The target is a bacterial toxin of the BrnT family, the toxic half of a toxin-antitoxin pair, and the sequence used here may cover just one domain of it. Its site combines a largely hydrophobic helical stretch with the N-terminal strand and some neighbouring strand and loop residues, with charged side chains around the edges.

Target sequence: MDIELDTEKDAINRAKHGFPLALGLIVLENRVGDVADPREYVSEFGTEYRRLAFGMIGGRLFVCVYTMRGETYRLISVRKANKREQRTWLR

The binder is a 122-residue nanobody, numbered straight along the chain rather than by an antibody scheme.

Starting sequence: QVQLAESGGGLVQAGGSLRLSCAASGRTFYAVIVGWFRQAPGKERDFVAGIRSLGGRTYYADSVKGRFTITRDNYKNTLYLQMDSLKPEDTAVYYCKGSFIDLDTYQEYDVWGQGTLVTVSS

Predicted complex (target, then binder):
Amino acid sequence: MDIELDTEKDAINRAKHGFPLALGLIVLENRVGDVADPREYVSEFGTEYRRLAFGMIGGRLFVCVYTMRGETYRLISVRKANKREQRTWLR
Amino acid sequence: QVQLAESGGGLVQAGGSLRLSCAASGRTFYAVIVGWFRQAPGKERDFVAGIRSLGGRTYYADSVKGRFTITRDNYKNTLYLQMDSLKPEDTAVYYCKGSFIDLDTYQEYDVWGQGTLVTVSS
């Protein structure tokens, strides 16, 4: 498994969510769910399709947003799961 | 918090081999990347080798490629550096370093070991 942790994305995630982007590695390694993000994300390089991975860290559910570049995981963000997500994945 | 303890340093003849170990202790951490750095007398601390926890991808400084091999034992939480074809230029204090996530606070932090001296005589 090859993984990309962009310095700019890490800085944004720390500012926005208070977590290092590397926390997403733990989510991916221990995921209990992985679903496609139905939204389309447009960039200067075309349409980007994202996925949401859900995983437990220290008894709390987290969400890691990522995209695939070939076989490489590109981590975009990591945050705590909201109430709806918890109800979906923590039954 | 994680503690790192190096061992395996010593005096060795040029062309010889030596194996360094770095034991990580603690229970509530996730290792993101761990590796080795070295500091020769009068020089700055330089990267030697690293290994990522997820996927196990390895990284080497150009000066050690093909001679040094980094490995990790997940069961013992121990990092190794196998150093073959040693040269006098490899003489340095070797430091273990890791980047970790505290599983209780979800925050990333770095830890350095105390260092182990490797002396390669000609």

All structures here are computed, and so is every rise or fall in binding; none was checked by experiment.

In the starting model, the nanobody's CDR1 lays Tyr30 and Val32 against the target's helix. CDR2 places Leu54 in a hydrophobic patch by the target's N-terminus, with Arg52 and Arg57 reaching its Asp2. CDR3 contributes Ile101, Tyr106, Gln107 and Glu108. Each round applies one or two swaps to the running best, initially this starting design.

Round 1 swaps leucine 54 to valine and tyrosine 106 to histidine, and computed binding goes down sharply. Leu54 sits against the target's Met1, Ile3, Leu25 and Glu29. Tyr106 nestles among the target's Phe19, Leu23, Ile57 and Phe62 and hydrogen-bonds to the Ile57 backbone. The variant cannot be placed reliably, so its contacts are unknown. Valine is shorter and histidine smaller and more polar, so either could weaken a hydrophobic contact.

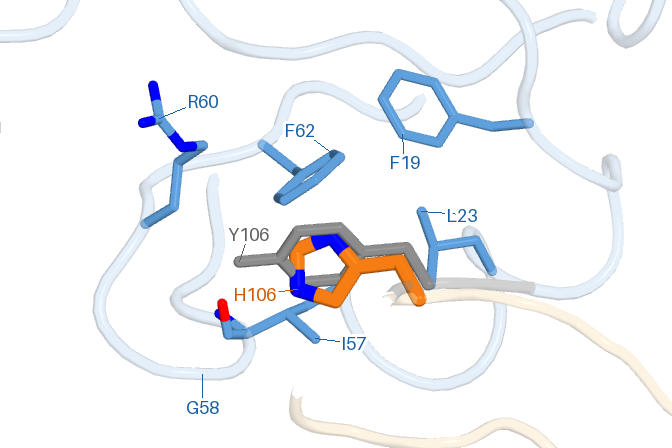
Tyrosine 106 to histidine, overlaid on the earlier pose near the target's Phe19, Leu23, Ile57 and Phe62, with the old side chain gray, the new one orange and target residues blue. Each close-up shows one of several predicted models, with close polar atoms joined by dashes; the text follows the consensus of the predictions, so the two can differ.

Round 2 changes both arginine 52 and arginine 57 to tyrosine, giving a poorer predicted binder. Both arginines form salt bridges with the target's Asp2, and Arg52 also hydrogen-bonds to the backbone of its Ile3. The new pose is uncertain, but losing both positive charges beside an aspartate is a plausible cause.

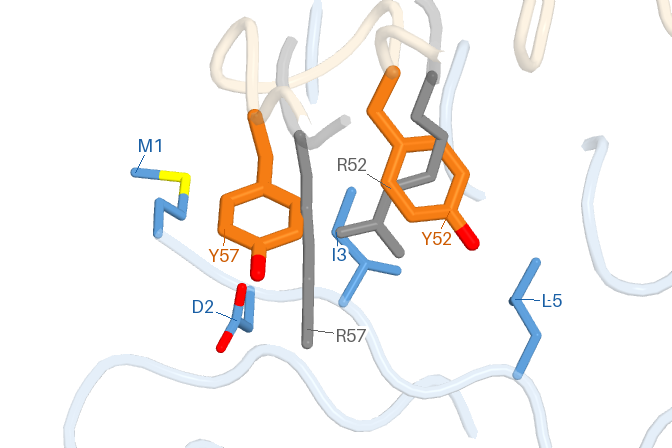
Arginines 52 and 57 to tyrosine, beside the target's Met1, Asp2, Ile3 and Leu5.

Round 3 tries tyrosine 106 to proline, and computed binding falls a long way. No dependable pose emerges. Proline has neither the reach to fill the space by the target's Phe19 and Phe62 nor a hydroxyl to offer, and its constrained backbone may also reshape CDR3.

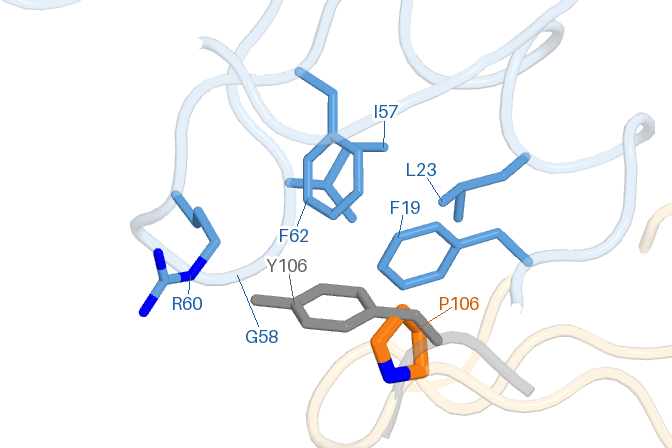
Tyrosine 106 to proline, overlaid on the earlier pose among the target's Phe19, Leu23, Ile57 and Phe62.

In round 4, tyrosine 106 to serine makes a much poorer predicted binder, again without a settled pose. Serine keeps a hydroxyl, but on a very short side chain. It probably cannot reach the target's Ile57 backbone, and it would leave the ring's hydrophobic neighbours uncovered.

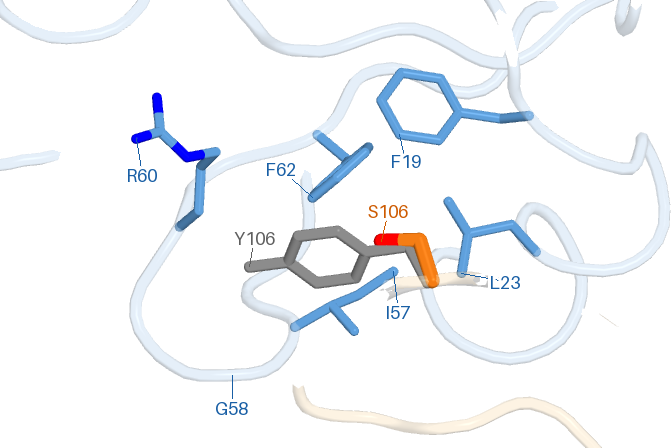
Tyrosine 106 to serine, overlaid on the earlier pose near the target's Phe19, Leu23, Ile57 and Phe62.

Round 5 takes tyrosine 106 to leucine. Computed binding goes down, though less than with proline or serine. The placement is unreliable, but the milder loss would make sense if leucine supplies some of the hydrophobic bulk that the target's Phe19, Leu23 and Phe62 favor, while lacking tyrosine's length and hydrogen bond.

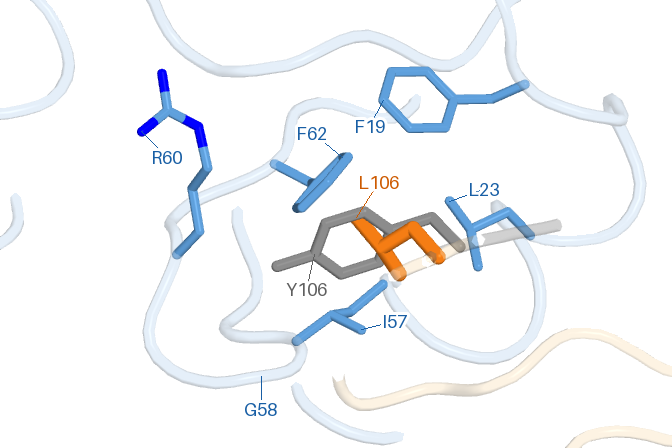
Tyrosine 106 to leucine, with the target's Phe19, Leu23, Ile57 and Phe62.

Round 6 pairs isoleucine 101 to tryptophan with tyrosine 106 to valine, and the result is a far poorer predicted binder. Ile101 rests on the target's helix at Ala22, Leu23 and Ile26. Tryptophan may be too large there, and valine too small to replace the tyrosine. With two swaps and no trustworthy pose, the loss cannot be assigned to either.

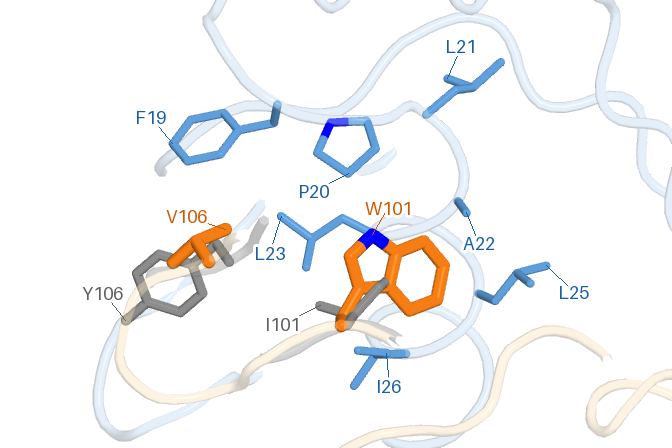
Isoleucine 101 to tryptophan and tyrosine 106 to valine, overlaid on the earlier pose by the target's Phe19, Ala22, Leu23 and Ile26.

Valine 32 to phenylalanine, in round 7, lowers computed binding. Val32 touches the target's Ala22, and the variant's position is unresolved. A small residue facing an alanine often marks a close approach between two proteins, so there may be no room for a ring.

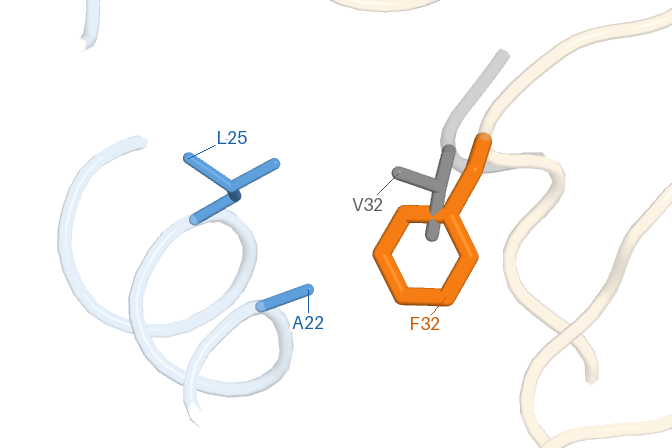
Valine 32 to phenylalanine, opposite the target's Ala22 and Leu25.

Round 8 swaps tyrosine 106 to lysine, and computed binding drops steeply, with no clear pose to inspect. Lysine has length, but it would bring a charge and a flexible chain to the hydrophobic cluster around the target's Phe19 and Leu23. The target's nearby Arg60 might repel it too.

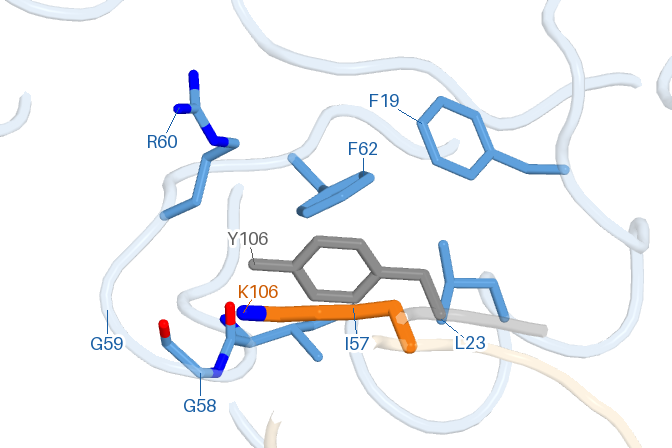
Tyrosine 106 to lysine, overlaid on the earlier pose near the target's Phe19, Leu23, Ile57, Arg60 and Phe62.

With tyrosine 30 to leucine in round 9, the nanobody is a much poorer predicted binder. Tyr30 covers the target's Leu25 and Ile26 while hydrogen-bonding to its Glu29. The variant has no convincing placement. Leucine is hydrophobic but offers neither a broad flat face nor a side-chain donor, so the position may need one or both.

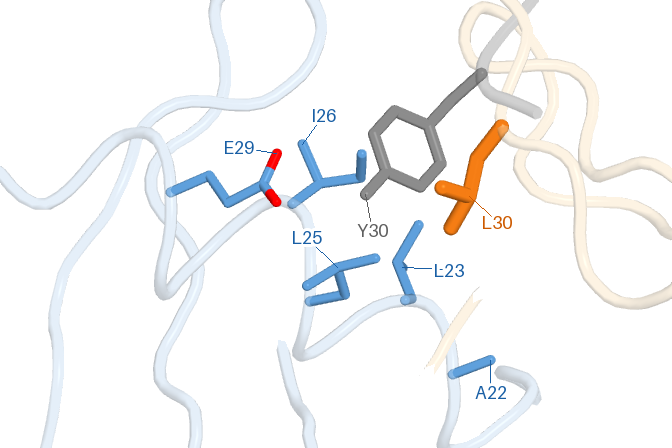
Tyrosine 30 to leucine, against the target's Leu25, Ile26 and Glu29.

Round 10 changes glutamine 107 to tyrosine, and computed binding goes down heavily. Gln107 hydrogen-bonds to the backbone of the target's Gly18. The model leaves the new arrangement in doubt, but a longer, stiffer tyrosine is unlikely to put a donor where the glutamine amide sits.

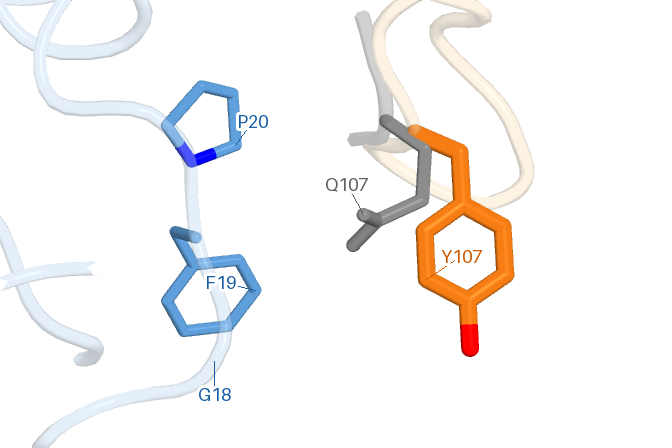
Glutamine 107 to tyrosine, beside the target's Gly18, Phe19 and Pro20.

Round 11, serine 99 to glutamate, yields a far poorer predicted binder with no reliable pose. Ser99 has no consistent contact with the target, so the contacts do not explain this. One possibility is that a larger, charged residue at the base of CDR3 disturbs the loop's shape.

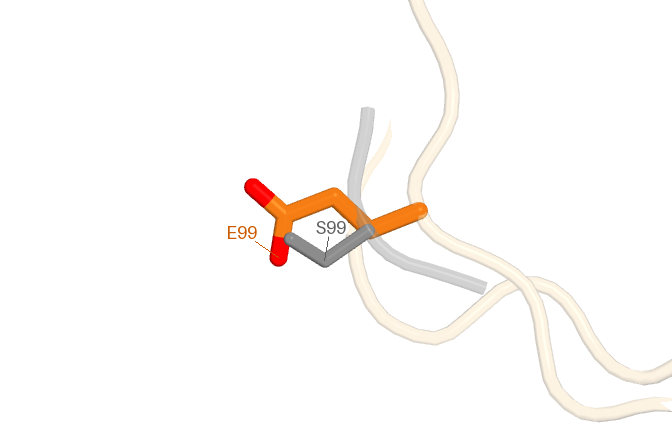
Serine 99 to glutamate, with no target residue near enough to be drawn.

In round 12, leucine 54 to glutamate sends computed binding far down. The variant's contacts cannot be read with confidence. A carboxylate here would face the target's hydrophobic Met1, Ile3 and Leu25 and its like-charged Glu29, which probably costs both burial and repulsion. Nothing has been kept so far, so the starting design is still the running best.

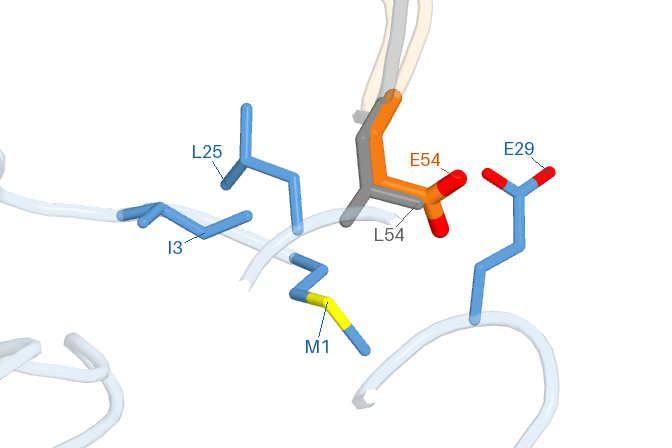
Leucine 54 to glutamate, overlaid on the earlier pose among the target's Met1, Ile3, Leu25 and Glu29.

Round 13 swaps glutamate 108 to aspartate, and computed binding goes up by a large margin. Both residues form a salt bridge with the target's Arg14 and lean on its Pro20, so the contacts alone do not account for the gain. Aspartate is one methylene shorter and may hold the same charge in a better position with less flexibility to lose. Asp108 is carried forward in the new running best.

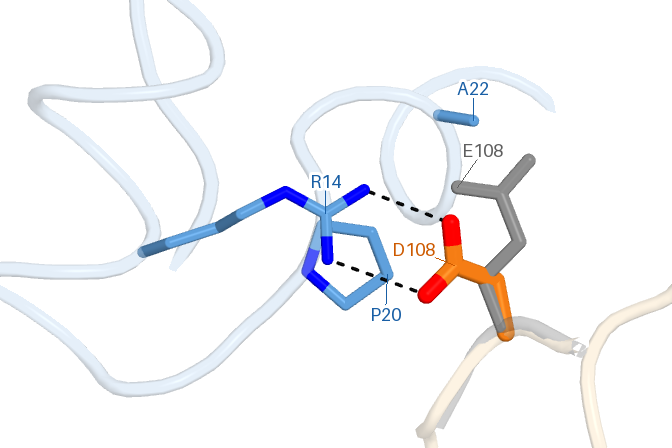
Glutamate 108 to aspartate, with the target's Arg14, Pro20 and Ala22.

Round 14 tries tyrosine 30 to tryptophan, which makes a better predicted binder. Trp30 keeps the contacts with the target's Leu25 and Ile26 and the hydrogen bond to Glu29, and now also lies against Glu29. The indole offers a wider face while its NH can take over as donor. Together with the leucine result, this suggests that the position favors a broad aromatic with a polar group. Trp30 joins Asp108 in the running best.

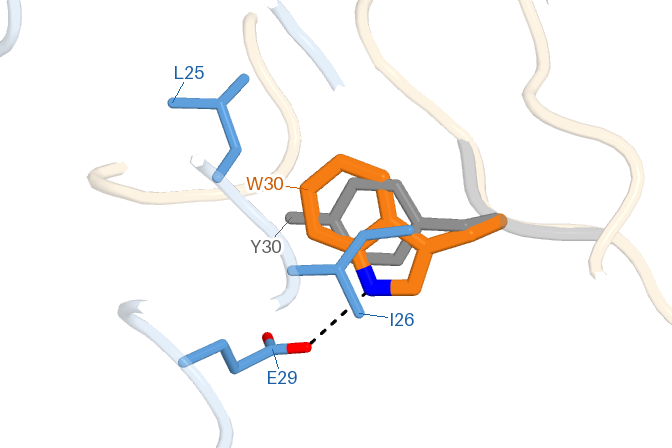
Tyrosine 30 to tryptophan, over the target's Leu25, Ile26 and Glu29.

Round 15 combines leucine 54 to asparagine with arginine 57 to tryptophan, and computed binding falls sharply. Asn54 hydrogen-bonds to the target's Glu29 but gives up leucine's contacts with Met1, Ile3 and Leu25. Trp57 touches and hydrogen-bonds to the target's Asp2, replacing the salt bridge. The binder's Tyr106 also gains a hydrogen bond to the target's Gly58 backbone. These new bonds apparently do not repay the lost burial and charge pairing, though the two swaps cannot be separated.

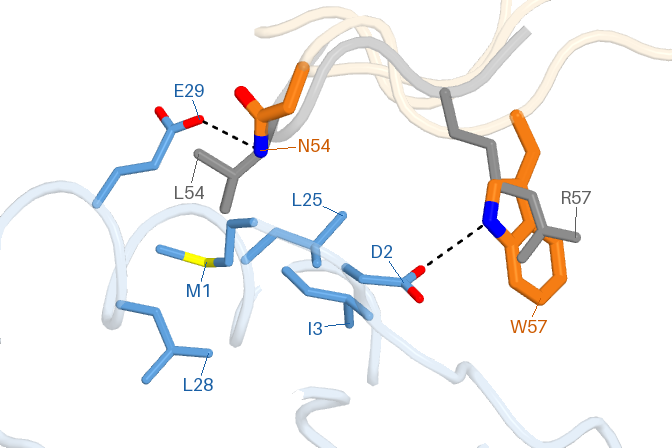
Leucine 54 to asparagine and arginine 57 to tryptophan, near the target's Met1, Asp2, Ile3, Leu25 and Glu29.

After arginine 57 to lysine in round 16, computed binding stays about level. The salt bridge to the target's Asp2 gives way to only a glancing contact. That suggests a positive charge nearby may be enough, without arginine's exact geometry. With nothing gained, the running best keeps Arg57.

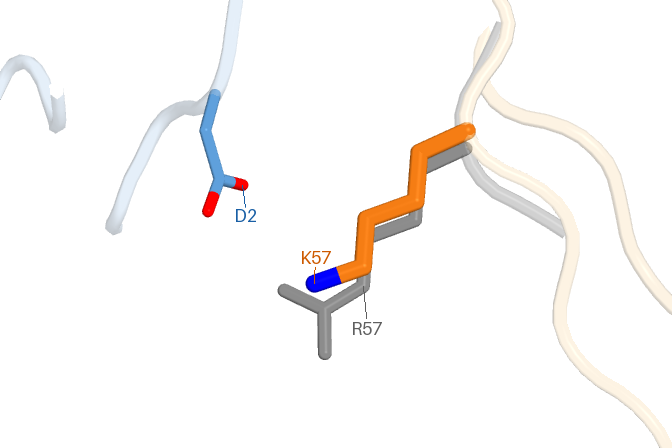
Arginine 57 to lysine, next to the target's Asp2.

Round 17 swaps arginine 57 to tyrosine, this time alone, and the variant is a poorer predicted binder. Tyr57 lies against the target's Asp2 and hydrogen-bonds to it, but carries no charge. Since lysine is tolerated with hardly any contact, charge seems to matter more here than close touch.

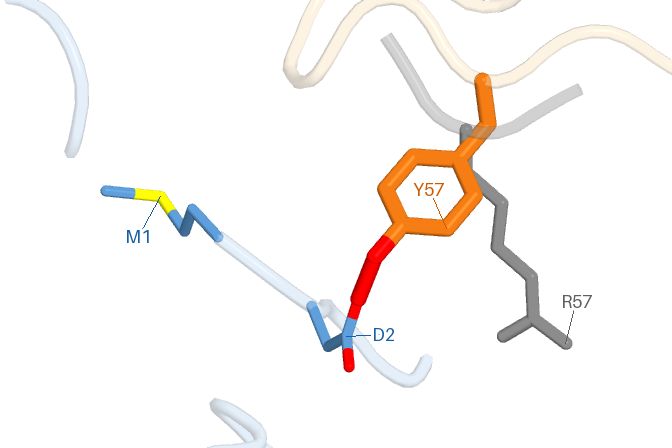
Arginine 57 to tyrosine, by the target's Met1 and Asp2.

Isoleucine 101 to phenylalanine, in round 18, brings computed binding down a great deal and leaves the pose undetermined. Both residues are hydrophobic, so shape is the likelier problem: isoleucine fits against the target's Ala22, Leu23 and Ile26, where a rigid ring may crowd the helix. That agrees with round 6, although the tryptophan there came with a second swap.

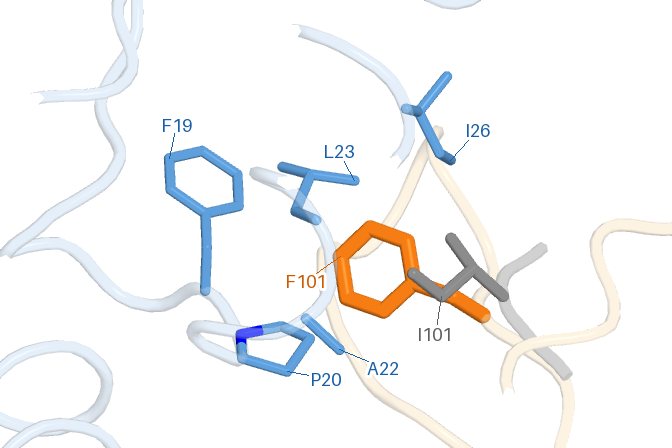
Isoleucine 101 to phenylalanine, overlaid on the earlier pose at the target's Ala22, Leu23 and Ile26.

Round 19 changes threonine 28 to asparagine and serine 53 to arginine, and computed binding goes up. Neither original residue has a lasting contact with the target, and Asn28 makes none either. Arg53 forms a new salt bridge with the target's Glu29. That is the visible candidate for the gain, but neither swap is tested alone, so an indirect effect of Asn28 remains possible. Both are kept.

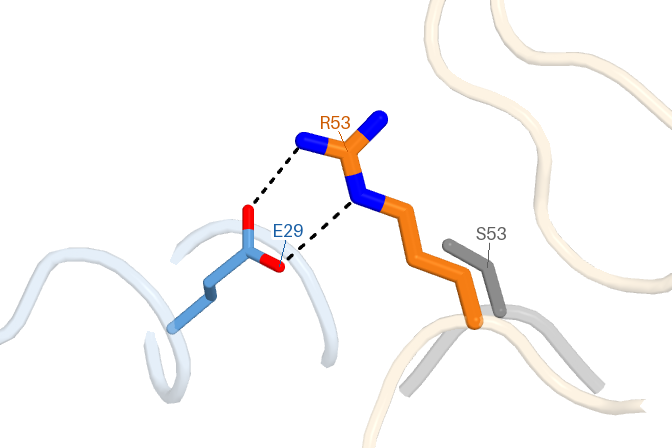
Serine 53 to arginine, with the target's Glu29.

The best design overall therefore carries Asn28, Trp30, Arg53 and Asp108. It is a far better predicted binder than the start, and its interface is modelled with confidence. In this model, the binder's Arg52 keeps its hydrogen bond to the target's Ile3 backbone but no longer shows a salt bridge to Asp2, which Arg57 still makes.

Final sequence: QVQLAESGGGLVQAGGSLRLSCAASGRNFWAVIVGWFRQAPGKERDFVAGIRRLGGRTYYADSVKGRFTITRDNYKNTLYLQMDSLKPEDTAVYYCKGSFIDLDTYQDYDVWGQGTLVTVSS

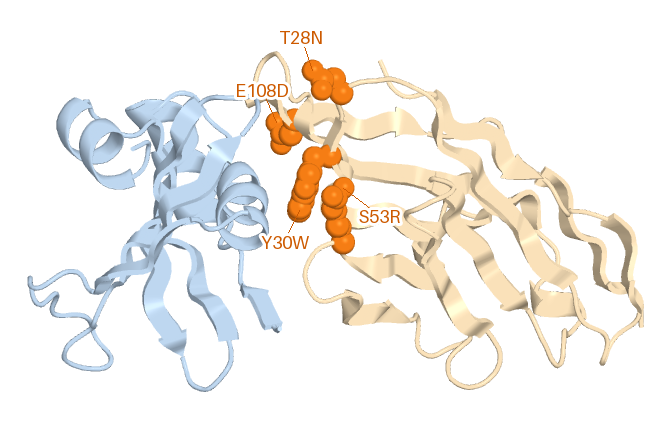
The whole final complex, with the target pale blue, the binder pale orange and the side chains that differ from the start shown as orange spheres.

For this target, the predictions favor a closely fitted hydrophobic centre. On the binder, that means tyrosine at 106 for the target's Phe19, Leu23, Ile57 and Phe62, and tryptophan at 30 to span its Leu25, Ile26 and Glu29. It also means compact aliphatic side chains at 32 and 101 against the helix, and leucine at 54 for the target's Met1, Ile3 and Leu25.

Around that centre they favor complementary charges and backbone hydrogen bonds. Binder position 108 prefers aspartate opposite the target's Arg14, position 57 a positive residue near its Asp2, and position 53 probably an arginine facing its Glu29. The binder's Arg52 and Gln107 are worth keeping for their bonds to the target's backbone.

The predictions argue against aromatic rings at binder positions 32, 101 and 107, smaller or charged replacements for Tyr106, leucine at 30, glutamate at 54 or 99, and trading the charge at 57 for a neutral hydrogen bond.